The target is a STAS/SEC14 domain-containing protein from Hymenobacter.

Target sequence: MPDSIDRSLLDLQYRPDLHILTARWLRDASLPELQQAHRALQATAQAHNAFHWLMDRRRFSPNPEIAQWVAHEWLPDIARTASSHLRLASLVSPELWHLISTQPDFQEATNTALNAQQPYSVRVFMDEGEAVRWLTSS

Starting nanobody, numbered sequentially along the chain: QVQLQESGGGLVQPGGSLRLSCAASGTTFSAGLLGWYRQAPGKERELVASIWDDGDALYAESVEGRFTISRDNVKNTLYLQMNSLKPEDTAMYYCRDFSTNSWGQGTQVTVSS

A model of the two together, with the target as the first chain:
């Protein structure tokens, strides 16, 4: 049975023309709510056999606890079970990028997720067209 | 042991240009993200530009259109071309390899009117 997704929190659409799963984060939420939404995103990606994700975080407020969980639990779990290499384009505001790249509470999680040696690829973008281009390139 | 080393800083008038370089000795840069940070007196360190191994780059709003980051993977060198310099660009500039969490010692840029 597919899990329900709180559409006030996460707008999730698969684009079969691009083979991209688009996840738009619409508000802040508690840690359990965010974790549940991430698990629903993962399950939806598996159902579509989708390995190229657009993660729109431009409305997202920084949260160190979810950042730590994403970098150390969620992404590694996806990579362990994925049948193909994940590409995750993180679409951010300039304010969000400044905080996650500079502030101590976020730096370790950011560095971990962006590390080129990971069995997945995360990149950061401020332009959706550039993000889509990276997700659709070989 | 192995260090990143910045060069190319100096004193320049407003509107001038400088080109910073960062070299890695004893090893190569990672295949991941590299960046230039700066820290002005009394301010927190900030990321001004970053670049992936294939040339995709991001800039802070305060420098976009004036600064250009580039990397030469053959020479194992990271660059920051700084044009139209302003007094607020005065800072110690550091290069960083995100994957190894390696930092240089910094190079001073001073833009004085």
């Amino acid at each position: 049975m597919p899990d329900s997704i709180d559409r006030s929190l996460l707008d999730l659409q698969y684009r079969p023309d691009l083979h991209i799963l688009t996840a738009r984060w619409l508000r802040d939420a508690s840690l359990p709510e965010l974790q549940q939404a991430h698990r629903a995103l993962q399950a939806t990606a598996q159902a579509h056999n989708a390995f190229h994700w657009l993660m729109d975080r431009r409305r997202f407020s920084p949260n160190p606890e979810i950042a730590q969980w994403v970098a150390h639990e969620w992404l590694p779990d996806i990579a362990r079970t994925a049948s193909s290499h994940l590409r995750l384009a993180s679409l951010v505001s300039p304010e969000l990028w400044h905080l996650i790249s500079t502030q101590p509470d976020f730096q370790e999680a950011t560095n971990t997720a962006l590390n080129a040696q990971q069995p997945y690829s995360v990149r950061v973008f401020m332009d959706e067209g550039e993000a889509v281009r990276w997700l659709t390139s070989s | 042991q192995v260090q990143l080393q910045e060069s190319g800083g100096g004193l320049v008038q407003p509107g001038g240009s400088l080109r910073l370089s960062c070299a890695a000795s004893g090893t190569t840069f990672s295949a991941g993200l590299l960046g230039w940070y700066r820290q002005a007196p009394g301010k927190e360190r900030e990321l001004v530009a970053s670049i992936w191994d294939d040339g995709d780059a991001l800039y802070a709003e305060s420098v976009e259109g004036r600064f250009t980051i580039s990397r030469d993977n053959v020479k194992n060198t990271l660059y920051l071309q700084m044009n139209s310099l302003k007094p607020e660009d005065t800072a110690m500039y550091y290069c960083r390899d995100f994957s190894t969490n390696s930092w240089g010692q910094g190079t001073q840029v001073t833009v004085s009117s």

All structures and outcomes here are computed predictions, and none has been checked by experiment.

The first step, L58G in CDR2, greatly reduces predicted binding. The binder's Leu58 rests against target Trp97 and Val124, whereas the glycine variant cannot be placed reliably on the target. Removing the side chain probably empties a hydrophobic space between a target helix and strand. The starting design remains the parent sequence.

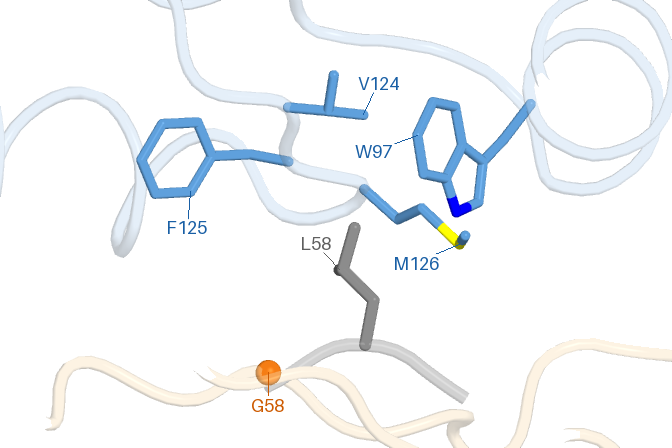
L58G, with the old residue in gray, the new one in orange, and target Trp97, Val124, Phe125 and Met126 in blue. In every panel, a dashed line is a polar contact in that particular model; the text goes by what most predictions agree on, which may be fewer bonds.

A31I, in CDR1, scores below the parent sequence and is dropped. Alanine only grazes target Ala116, and isoleucine does no more. The larger hydrophobic side chain gains nothing, though the contacts do not explain why it does worse.

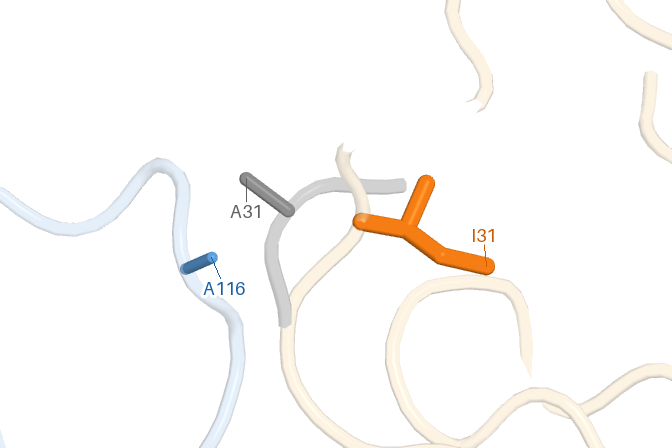
A31I beside target Ala116.

With W52Y in CDR2, predicted binding is essentially unchanged. The binder's Trp52 lies against target Leu114 and Arg123. Tyrosine keeps the Arg123 contact, loses Leu114 and hydrogen-bonds to the backbone of target Val124, while binder Arg96 gains a hydrogen bond to target Gln107. The new polar contacts may offset the lost packing. The parent sequence keeps its tryptophan.

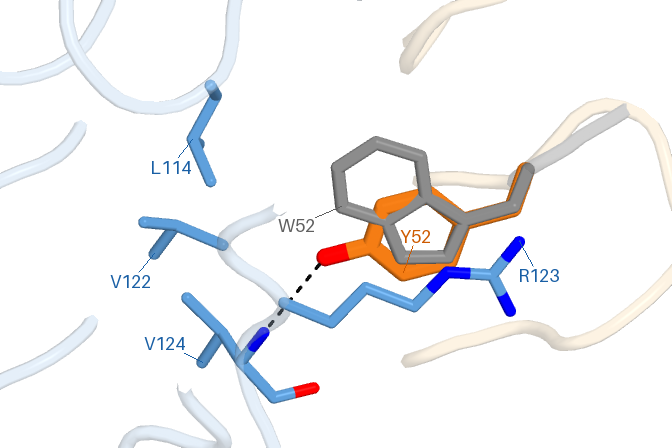
W52Y with target Leu114, Val122, Arg123 and Val124.

Pairing A31S with L58Y is predicted to destabilize the complex severely, and neither mutation is kept. In the parent sequence, Ala31 brushes target Ala116 and Leu58 sits against target Trp97 and Val124. The variant gives no dependable binding geometry. Crowding by the tyrosine ring is plausible, but this step cannot separate the mutations.

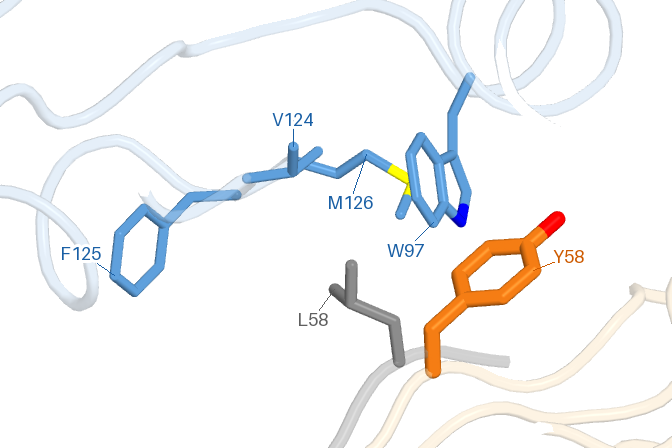
L58Y among target Trp97, Val124, Phe125 and Met126.

Next, A31S is combined with S99D in CDR3, and predicted binding is greatly improved. Ser31, like alanine, only skims target Ala116. Asp99 repeats what serine did: it packs against target Asn115, hydrogen-bonds to it through the binder's backbone, and bonds to the backbone of target Ala116. A carboxylate may be a better hydrogen-bond acceptor for this loop, but the unchanged contacts do not explain the gain, and neither mutation can take sole credit. Both enter the parent sequence.

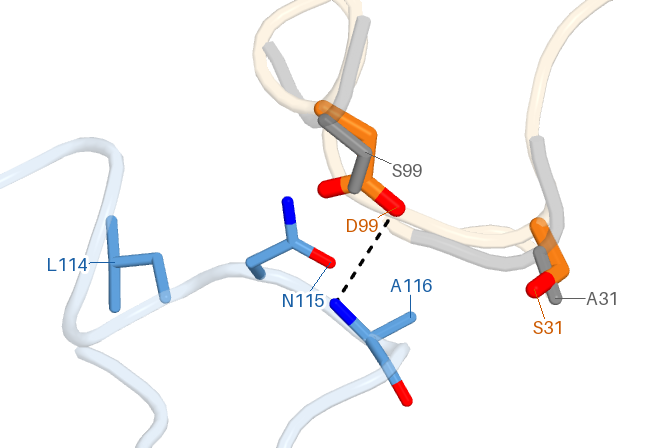
S99D and A31S near target Leu114, Asn115 and Ala116.

The CDR3 pair R96N and D99H scores far below the new parent sequence and is discarded. Arg96 hydrogen-bonds to target Asn111, while asparagine, perhaps too short to reach, makes no lasting contact. His99 still leans on target Asn115 but lacks aspartate's hydrogen bonds to Asn115 and Ala116. Either loss could contribute.

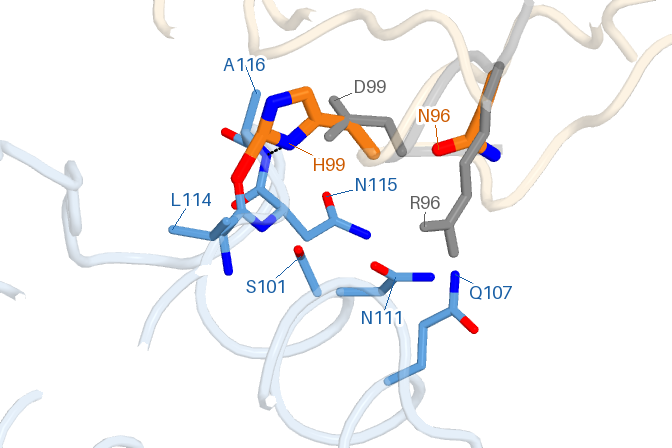
D99H and R96N with target Gln107, Asn111, Asn115 and Ala116.

L58F sharply reduces predicted binding. Leucine's packing against target Trp97 and Val124 gives way to a complex that cannot be modelled with confidence. Because phenylalanine is also hydrophobic, the result suggests that shape matters here: a flat, rigid ring may not fit where a branched side chain does. Leu58 stays.

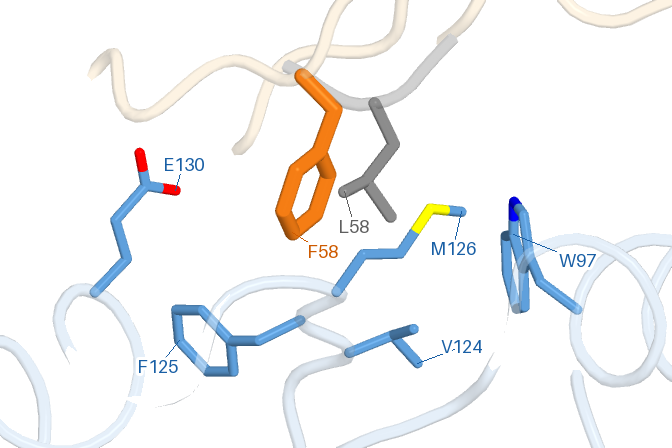
L58F with target Trp97, Val124, Phe125, Met126 and Glu130.

In CDR1, L33W is predicted to destabilize the complex strongly. The binder's Leu33 also presses on target Trp97, and with tryptophan in its place the nanobody finds no convincing orientation. The bulky indole probably overfills the space, and the parent sequence retains leucine.

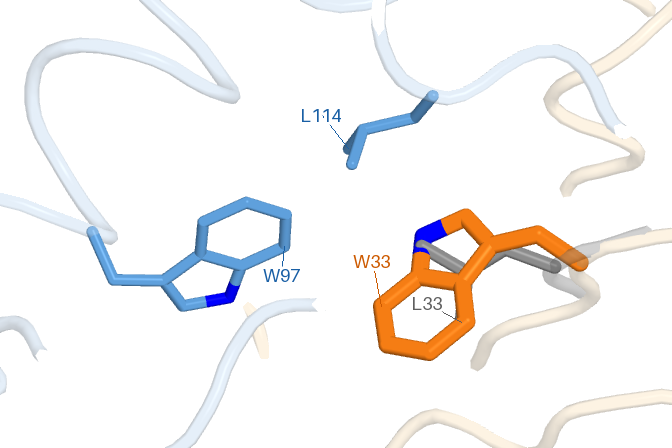
L33W next to target Trp97 and Leu114.

Predicted binding is much reduced by S50I in CDR2, which is not carried forward. Both serine and isoleucine make only glancing contact with target Trp97, but the surroundings change. Binder Leu33 and Leu58 lose their packing on Trp97, Leu58 picks up target Met126, and binder Trp52 picks up target Val124. Framework Tyr37 trades its hydrogen bond to the backbone of target Ser101 for another to the same residue. The added bulk seems to disturb the cluster around Trp97, showing how a mutation can act through its neighbours.

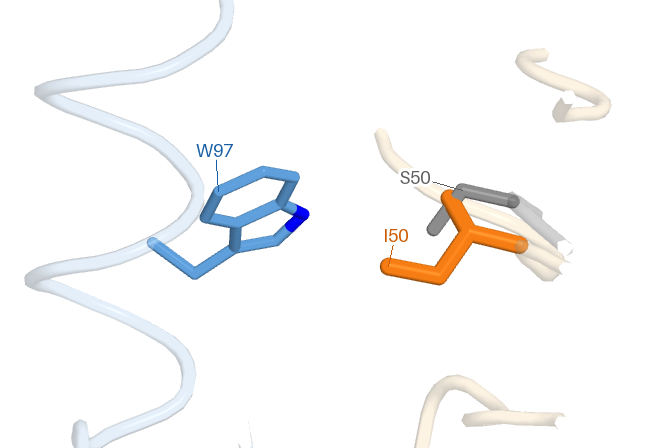
S50I beside target Trp97.

G32P, in CDR1, scores far below the parent sequence. Gly32 has just a faint contact with target Ala116, yet the proline variant has no reliable placement. Proline restricts the backbone and may prevent a loop shape that glycine allows. Glycine is retained.

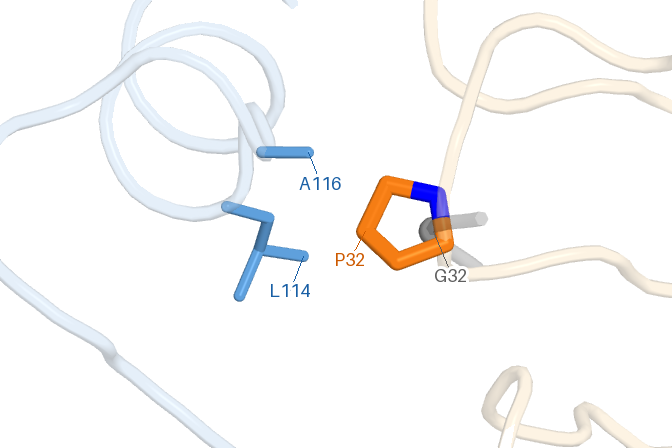
G32P near target Leu114 and Ala116.

R96Y improves predicted binding and joins the parent sequence. Arginine and tyrosine each hydrogen-bond to Asn111 on a target helix, so the contacts alone do not account for the difference. Tyrosine may make that bond at a lower cost, being uncharged and less flexible while still having the reach that asparagine lacks.

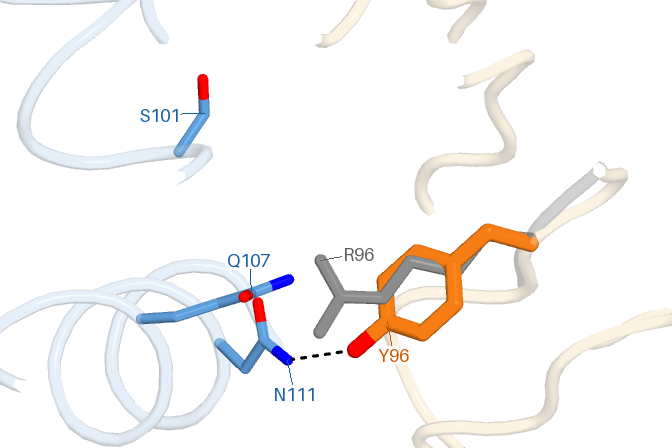
R96Y with target Ser101, Gln107 and Asn111.

Tried alone, D99H greatly reduces predicted binding. Histidine packs against target Asn115 and Gln117 and forms a hydrogen bond to Asn115. However, the bond from the binder's backbone to Asn115 disappears, as does the bond to the backbone of target Ala116. Serine and aspartate both support that arrangement, which suggests that this loop suits a small polar residue. Asp99 remains.

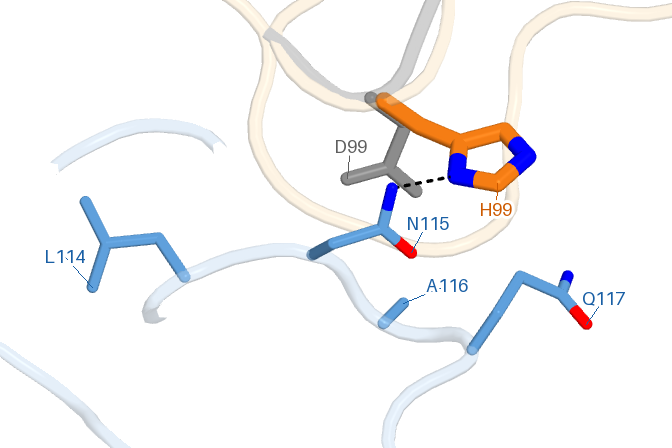
D99H along target Leu114, Asn115, Ala116 and Gln117.

L58Y by itself is predicted to destabilize the complex markedly and is set aside. Tyrosine still meets target Trp97 but exchanges Val124 for Met126, and framework Glu61 loses its contact with target Pro94. The ring may shift this edge of the nanobody. Taken with glycine and phenylalanine, it points to a site that needs filling but accommodates aromatic side chains poorly.

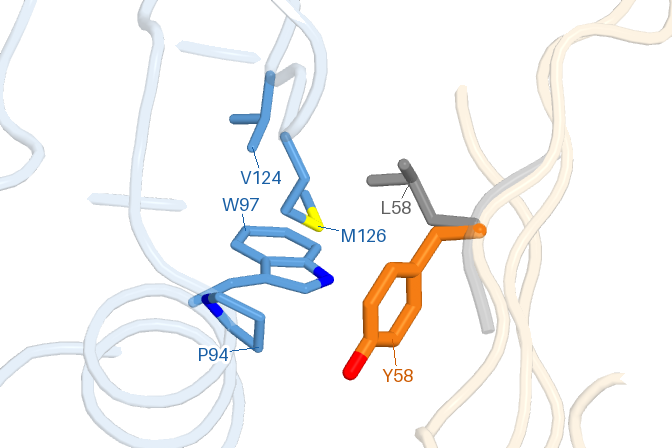
L58Y with target Pro94, Trp97, Val124 and Met126.

Together, the CDR2 mutations D54L and Y59R score far below the parent sequence, so neither is adopted. Asp54 forms a salt bridge with target Arg123, and Tyr59 lightly touches target Met126. The variant yields no trustworthy complex to compare. Removing an acid and adding a positive charge could make CDR2 a poorer match for Arg123, but each mutation's share is unknown.

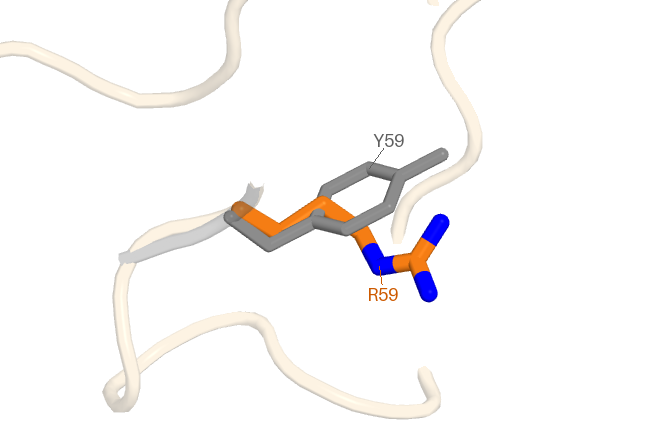
Y59R laid onto the pose of the parent sequence, with no target residue close enough to be drawn.

With S31D, predicted binding is improved, and the mutation is kept. Aspartate, like serine before it, scarcely reaches target Ala116, so no new contact explains the gain. A charged, well-hydrated side chain may simply suit this rim of the interface, which would also fit the poorer result with isoleucine.

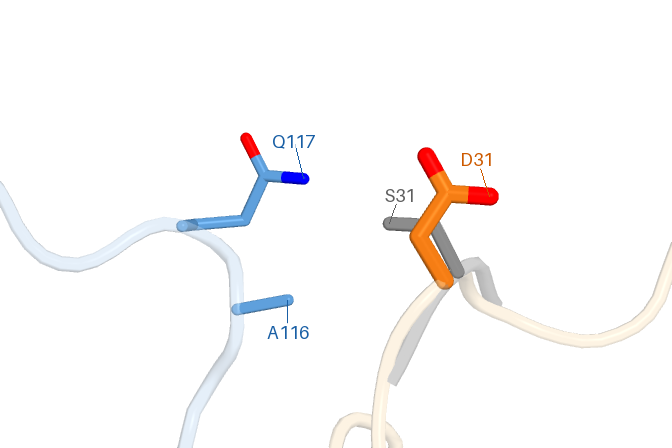
S31D beside target Ala116 and Gln117.

The best design overall carries A31D, R96Y and S99D relative to the start. It scores far above the starting nanobody, and its interface is predicted with confidence.

Final sequence: QVQLQESGGGLVQPGGSLRLSCAASGTTFSDGLLGWYRQAPGKERELVASIWDDGDALYAESVEGRFTISRDNVKNTLYLQMNSLKPEDTAMYYCYDFDTNSWGQGTQVTVSS

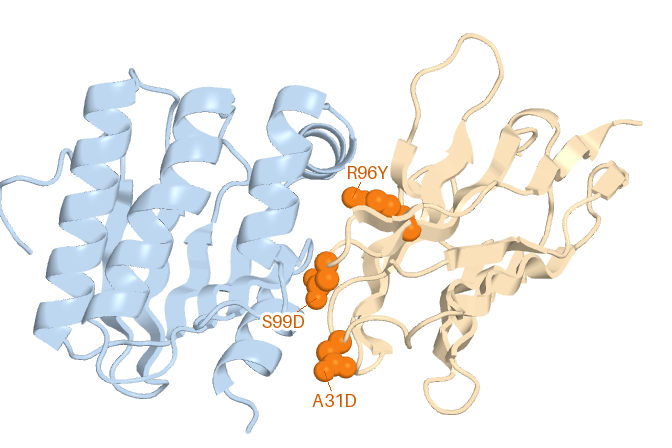
The whole final complex, with the target in pale blue, the binder in pale orange and the side chains of A31D, R96Y and S99D as orange spheres.

The predictions favor a binder that surrounds target Trp97 with medium-sized aliphatic side chains, here Leu33, Leu47 and Leu58, with Leu58 also reaching target Val124 and Phe125. Target Arg123 is met by an aromatic residue at binder position 52, either tryptophan or tyrosine, and by salt bridges from Asp53, Asp54 and Asp56. Framework Tyr37 adds hydrogen bonds to target Ser101 and Gln107.

In CDR3, they favor tyrosine at 96 to reach target Asn111, which the backbone of binder Phe98 also engages, and a small polar residue at 99, aspartate in the best design, for target Asn115 and Ala116. Aspartate is also preferred at position 31 in CDR1. The changes they disfavor in the binder are glycine or an aromatic ring at 58, tryptophan at 33, isoleucine at 31 or 50, proline at 32, histidine at 99, and the combined loss of Asp54 and addition of Arg59.